The target is a bacterial BrnT family toxin.

Target sequence: MQLAWDPKKAAYNLRKHGVSFKEAATVFGDPFTVTFGDPDHSTEENRYLTIGRSENQSMLIVVHADRGEEVRIISARRATPRERRFYEEKEQT

Starting minibinder sequence: DEELDRKIKEAINKILETAEEIVKVMKKLGFSDKEIKEYLAKKGNLGSKELKKRNYEIVMNSGESEKQVRRLLRRLRRLTRKLAKALRELKALQ

All structures and binding changes described here are computational predictions, not experimental observations.

## Mutant 1: A19R

Ala19, in the binder's first helix, rests against target Phe36 and Phe86. The A19R mutant is predicted to bind far more weakly than the starting design, which remains the incumbent. No reliable complex is obtained, probably because a long, charged side chain cannot fit where a methyl group meets two aromatic rings.

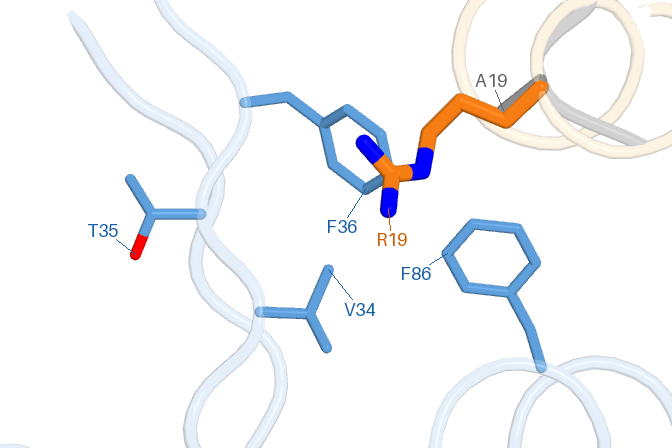
A19R laid onto the incumbent's pose near target Phe36 and Phe86, with the old side chain gray, the new one orange and target residues blue. Only one of the repeated predictions is pictured each time, with dashes for its possible hydrogen bonds; the text goes by what most predictions agree on, which may be fewer bonds.

## Mutant 2: E20N, K37E, K43F, K49P

Binder Glu20 and Lys43 form salt bridges with target Arg82 and Asp38, respectively; binder Lys37 touches target Lys90, and binder Lys49 has no stable contact. Predicted binding is essentially unchanged. The binder shifts and loses both bridges, while its Phe43 meets target Pro39. New packing may offset the lost charge pairs.

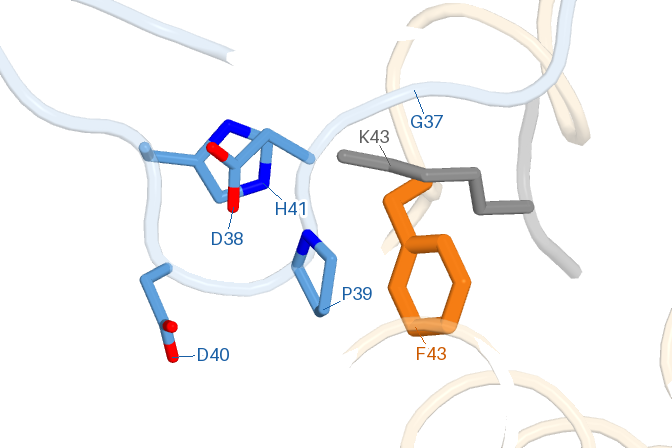
K43F beside target Gly37, Asp38 and Pro39.

## Mutant 3: L4Y, I15E, L16F, L87R

Binder Ile15, Leu16 and Leu87 all contact target Phe36, and the first two also reach target Leu49; binder Leu4 has no steady partner. The combination is computed to be strongly unfavorable, with no dependable binding pose. Placing two charges on a hydrophobic patch is a likely cause, although no mutation is isolated.

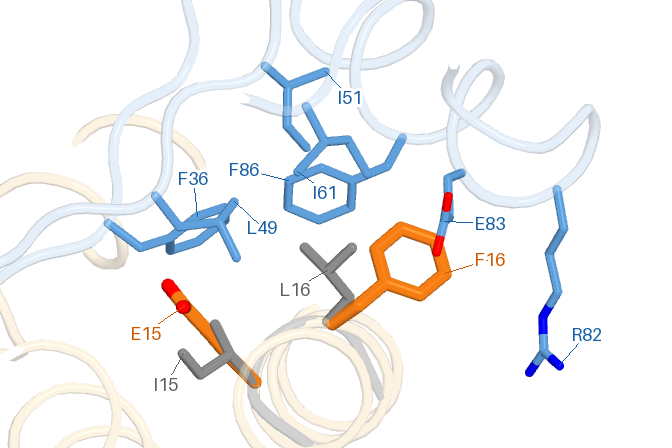
L16F and I15E laid onto the incumbent's pose near target Phe36, Leu49 and Ile51.

## Mutant 4: D5Y, A19F, E20I, K27Y

These mutations replace binder Asp5, which hydrogen-bonds to target His17; Ala19, against the target's aromatic pair; and Glu20 and Lys27, which pair with target Arg82 and Glu89. The result is a much poorer predicted binder that cannot be placed with confidence. Crowding at position 19 and the removal of polar partners could both contribute.

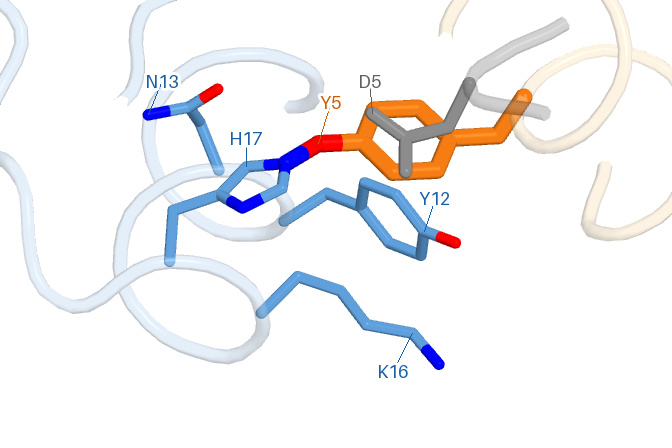
D5Y near target Tyr12, Lys16 and His17.

## Mutant 5: A41S, K43G

Binder Ala41, in helix 2, makes no consistent contact, while Lys43 in the following loop pairs with target Asp38. This mutant is predicted to bind far more tightly and becomes the incumbent. Its Ser41 and Gly43 form main-chain hydrogen bonds with the backbone of target Thr35 and Gly37, respectively. Glycine's flexibility may let this segment settle along the target's strand, though the two mutations' effects cannot be separated.

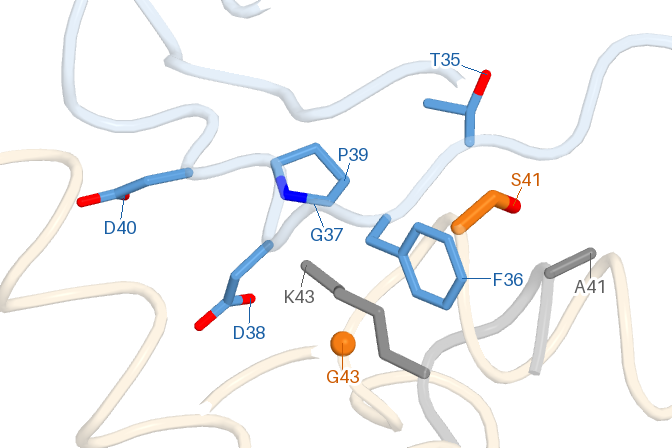
K43G and A41S alongside target Thr35 through Asp40.

## Mutant 6: E2F

Near the binder's N-terminus, Glu2 forms a salt bridge with target Lys16. E2F is computed to be highly unfavorable. The phenylalanine finds no lasting partner, and binder Asp5 and Ile8 lose their hydrogen bond to target His17 and contact with target Ser75, respectively. An acidic partner for the lysine apparently helps anchor this end of the helix.

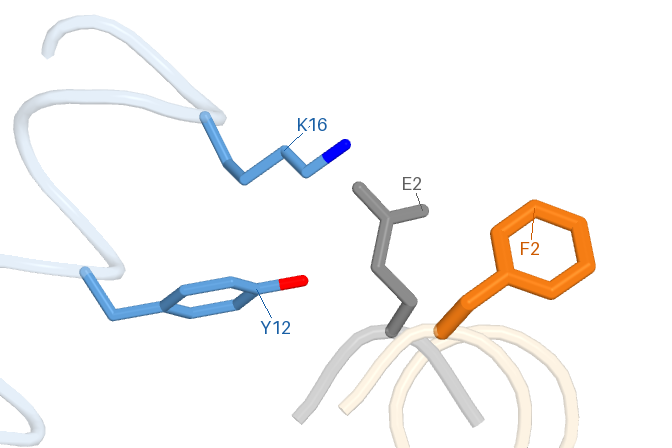
E2F near target Tyr12 and Lys16.

## Mutant 7: I8P, A19I, S41W, N45Y

Binder Ile8 touches target Ser75, and binder Ala19 the aromatic pair, while binder Ser41 and Asn45 hydrogen-bond to target Thr35 and Asp38. With all four replaced, the design is predicted to bind much more weakly. No credible pose emerges. Proline may disrupt helix 1, and the three larger side chains may obstruct a close approach.

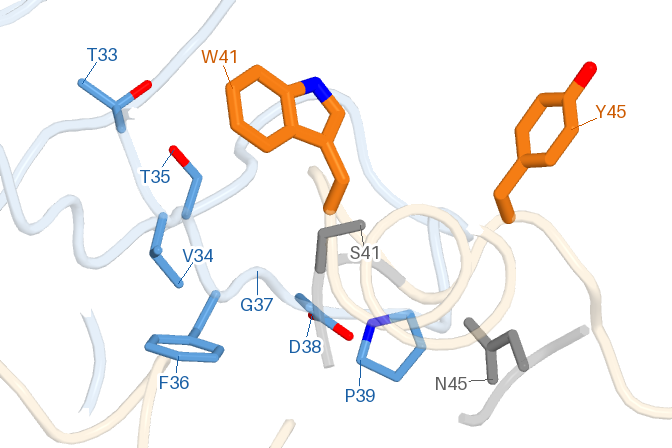
S41W and N45Y beside target Thr33 through Pro39.

## Mutant 8: L16I, G43F, A84K, K91R

Binder Leu16 lies against target Phe36, Leu49, Glu83 and Phe86, and binder Gly43 bonds to target Gly37. In the binder's fourth helix, Ala84 grazes target Asp38, and Lys91 engages target Asp40 and Arg47. This is a far poorer predicted binder. Its Lys84 and Arg91 make new polar contacts, but Ile16 misses target Leu49 and Phe43 lacks the backbone bond, losses that plausibly outweigh the gains.

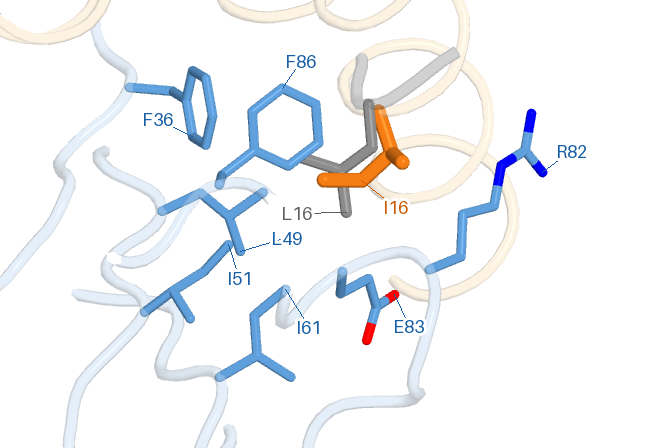
L16I among target Phe36, Leu49, Glu83 and Phe86.

## Mutant 9: A84R

Binder Ala84, in marginal contact with target Asp38, now changes alone. A84R is computed to be favorable and is carried forward. The arginine also only grazes that aspartate, while binder Leu87 gains contact with target Phe36. A positive charge may suit this acidic target loop, but the direct contacts do not clearly explain the gain.

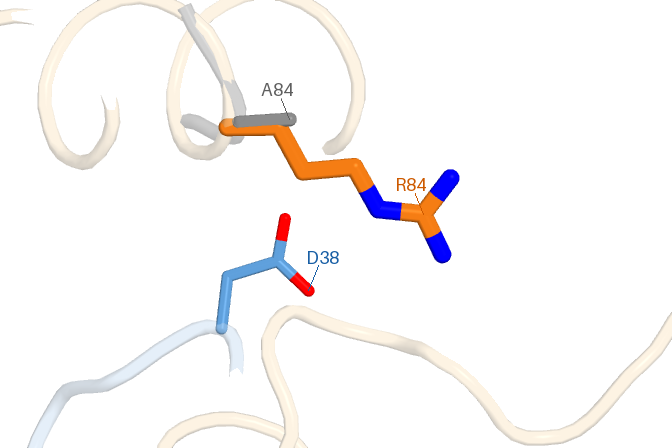
A84R beside target Asp38.

## Mutant 10: D5W

Binder Asp5 sits against target Tyr12 and hydrogen-bonds to target His17. The D5W mutant is predicted to bind far more weakly. Tryptophan reaches target Tyr12, Lys16, His17 and Ser75, yet the hydrogen bond disappears, and binder Leu16 and Lys27 lose target Leu49 and Glu89. The bulky ring may sacrifice a specific polar interaction while disturbing the fit farther along the helix.

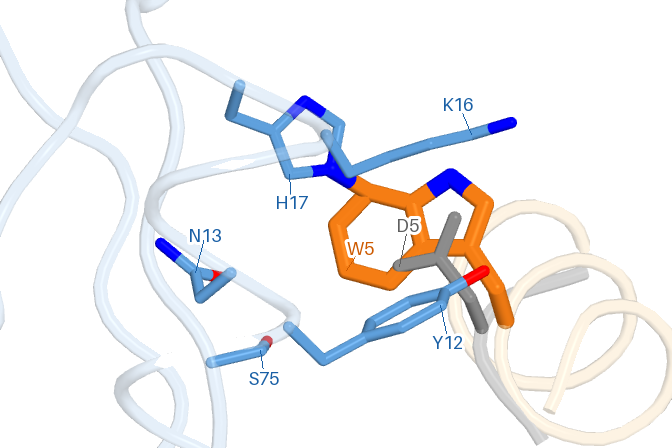
D5W among target Tyr12, Lys16, His17 and Ser75.

## Mutant 11: N13D, L16F, E64F, K91R

In the binder, Asn13 brushes target Glu83, Leu16 occupies the hydrophobic patch, Glu64 has no regular contact, and Lys91 bonds through its backbone to target Arg47. The mutant is a better predicted binder and becomes the incumbent.

Its Phe16 gives up target Leu49 but reaches target Ile51 and Ile61, and its Arg91 lies against target Arg47. Binder Asp5 replaces Glu2 as the partner of target Lys16. Fuller hydrophobic packing is a plausible but unisolated explanation. Binder Asp13 puts a like charge near target Glu83 and binder Phe64 remains unengaged, so neither necessarily helps.

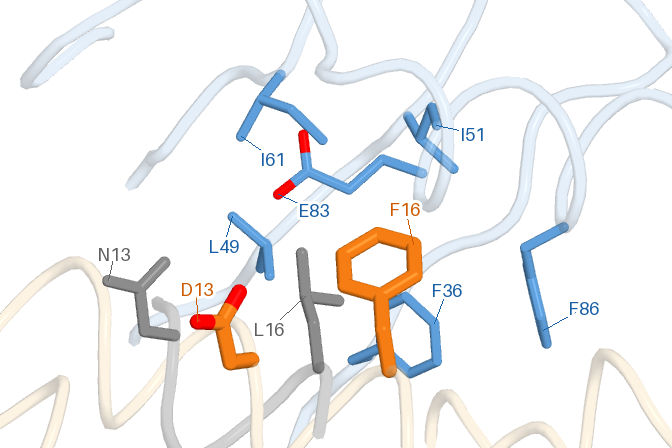
L16F and N13D near target Phe36, Ile51, Ile61 and Glu83.

## Mutant 12: F16Y, K42E

Binder Phe16 contacts target Phe36, Ile51, Ile61, Glu83 and Phe86, while binder Lys42 skims the target loop at Asp38. Together the mutations are computed to be strongly unfavorable. Binder Tyr16 loses target Ile51, and binder Gly43 loses its backbone bond to target Gly37, although binder Ser41 gains one. The hydroxyl may be poorly accommodated among nonpolar residues, and the acidic loop may repel the glutamate.

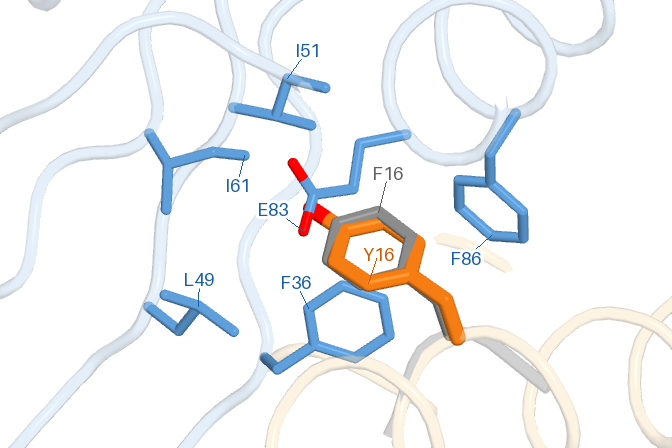
F16Y among target Phe36, Ile51, Ile61 and Phe86.

## Mutant 13: L40N

Leu40, in the binder's second helix, contacts target Phe36 and shares a backbone hydrogen bond with target Gly37. L40N yields a much poorer predicted binder. The asparagine scarcely reaches target Phe36 and Phe86, the pose changes, and binder Ala19 and Val23 lose their respective contacts with those rings. A hydrophobic side chain here appears to help seat both helices.

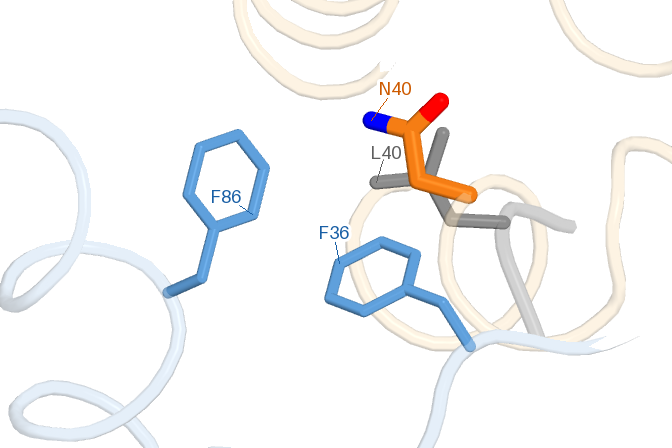
L40N near target Phe36 and Phe86, with the old binder laid onto the new pose.

## Mutant 14: I15V, F16Y, A19S, S41T

Binder Ile15, Phe16 and Ala19 cluster around target Phe36, and binder Ser41 bonds to target Thr35. This mutant is predicted to bind far more weakly, and its placement is uncertain. Each mutation is chemically modest, but together they trim nonpolar surface and add hydroxyls at the hydrophobic center, which probably impairs the fit.

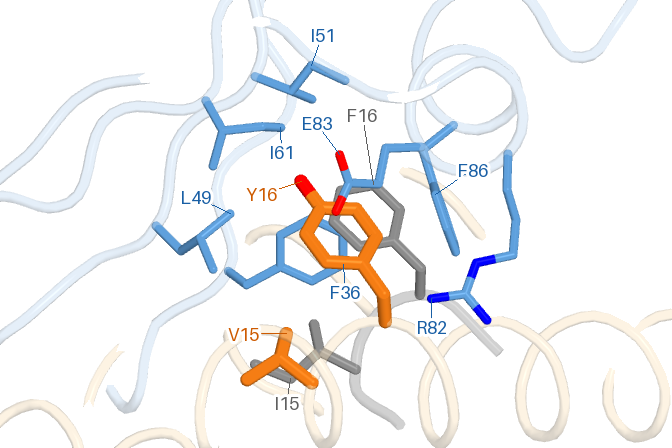
F16Y and I15V near target Phe36, Leu49 and Ile51.

## Mutant 15: K37L, R84Y

Binder Lys37 lies loosely along target Pro31 through Thr35, and binder Arg84 now rests against target Asp38. The pair of mutations is computed to be unfavorable. The leucine meets target Val34 and Lys90 and the tyrosine meets target Pro39, but binder Ile12 and Leu90 lose target Leu49. Peripheral packing may come at the expense of central contacts and a useful positive charge.

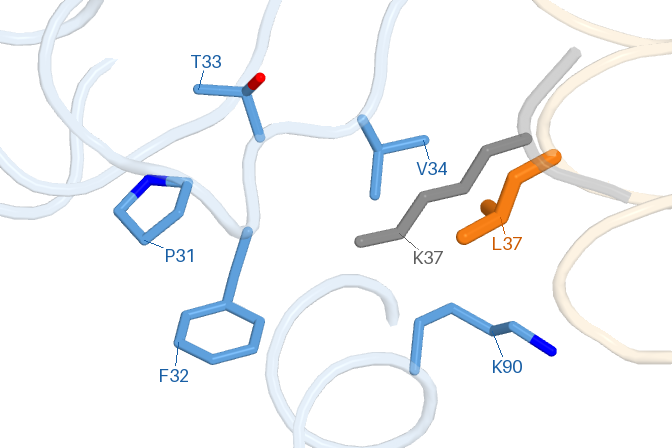
K37L near target Pro31 through Val34 and Lys90.

## Mutant 16: K37M, S41Q

The binder's loosely engaged Lys37 changes together with Ser41, its backbone partner for target Thr35. The outcome is a poorer predicted binder. Methionine reaches target Val34, Phe86 and Glu89, and glutamine still bonds to target Thr35, though no longer backbone to backbone. The binder shifts and its Ala19 leaves target Phe36, suggesting that the new side chains displace the central packing.

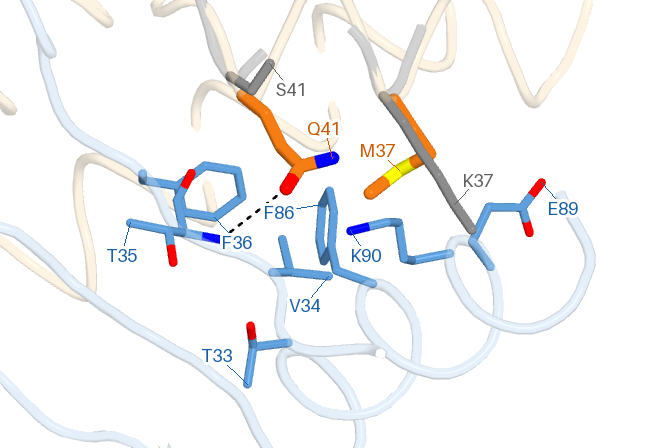
S41Q and K37M near target Val34, Thr35 and Phe86, with the old binder laid onto the new pose.

## Mutant 17: F16I, E17K, E20D, S41G

Binder Phe16 fills the hydrophobic patch, binder Glu17 and Glu20 engage target Arg82, and binder Ser41 bonds to target Thr35. The mutant is predicted to bind more weakly. Its Asp20 keeps the salt bridge and Gly41 the backbone bond, but Ile16 does not reach target Ile51 or Ile61, and binder Lys17 hardly contacts target Arg82. Shallower packing and charge repulsion are both plausible causes.

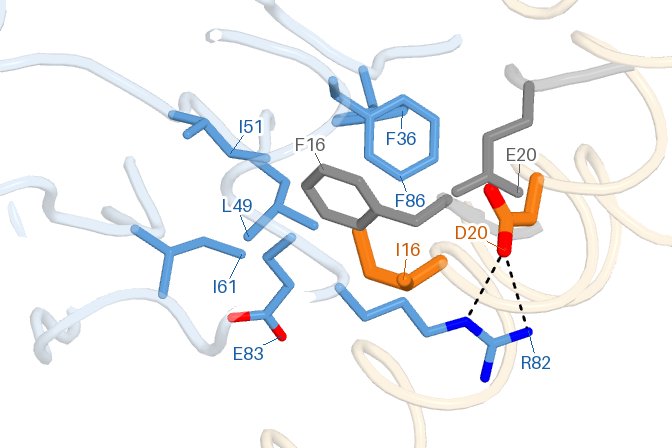
F16I and E20D near target Ile51, Ile61, Arg82 and Phe86.

## Mutant 18: G43F, R91K

Binder Gly43 bonds to the backbone of target Gly37, and binder Arg91 lies against target Arg47. Replacing both is computed to be highly unfavorable. The phenylalanine touches target Pro39 and the lysine pairs with target Asp40, but the backbone bond is lost and the binder moves. Phenylalanine may have been tolerated in mutant 2 because that design's parent had no such bond to lose.

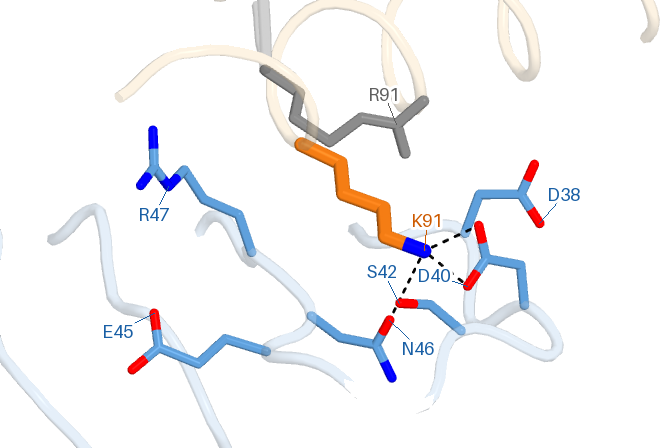
R91K near target Asp40 and Arg47.

## The resulting design

Mutant 11 is the best design overall and is predicted to bind far more tightly than the start. It carries N13D, L16F, A41S, K43G, E64F, A84R and K91R.

Final sequence: DEELDRKIKEAIDKIFETAEEIVKVMKKLGFSDKEIKEYLSKGGNLGSKELKKRNYEIVMNSGFSEKQVRRLLRRLRRLTRKLRKALRELRALQ

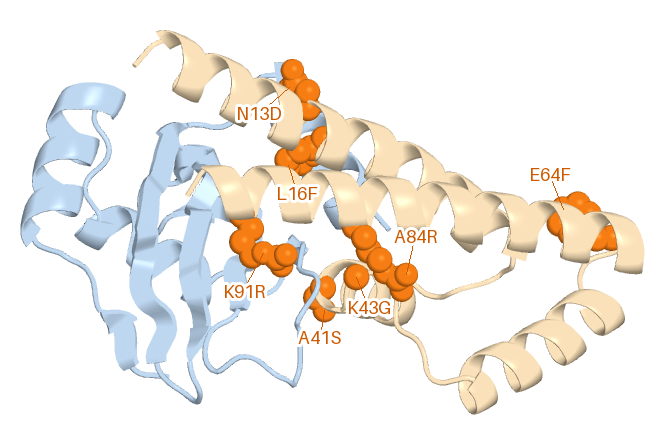
The final complex, with the target pale blue, the binder pale orange and side chains that differ from the start as orange spheres.

The predictions favor a closely fitted nonpolar surface over target Phe36, Leu49, Ile51, Ile61 and Phe86, supplied by binder Ile12, Ile15, Phe16, Ala19, Val23, Leu40, Leu87 and Leu90. A single mutation supports keeping binder position 40 hydrophobic, while combined mutations point to phenylalanine at 16 and a small alanine at 19. The predictions also favor backbone pairing with target Thr35 and Gly37, achieved with serine at binder position 41 and glycine at 43.

Around this center, the preferred designs offer acidic side chains at binder position 2 or 5 for target Lys16 and at 20 for target Arg82, with arginine at binder position 84 near target Asp38. The predictions argue against charges or hydroxyls in the hydrophobic center, bulk at binder positions 19, 41 and 43, and aromatic replacements for the N-terminal acids. They also disfavor extra peripheral contacts that cost central packing or backbone hydrogen bonds.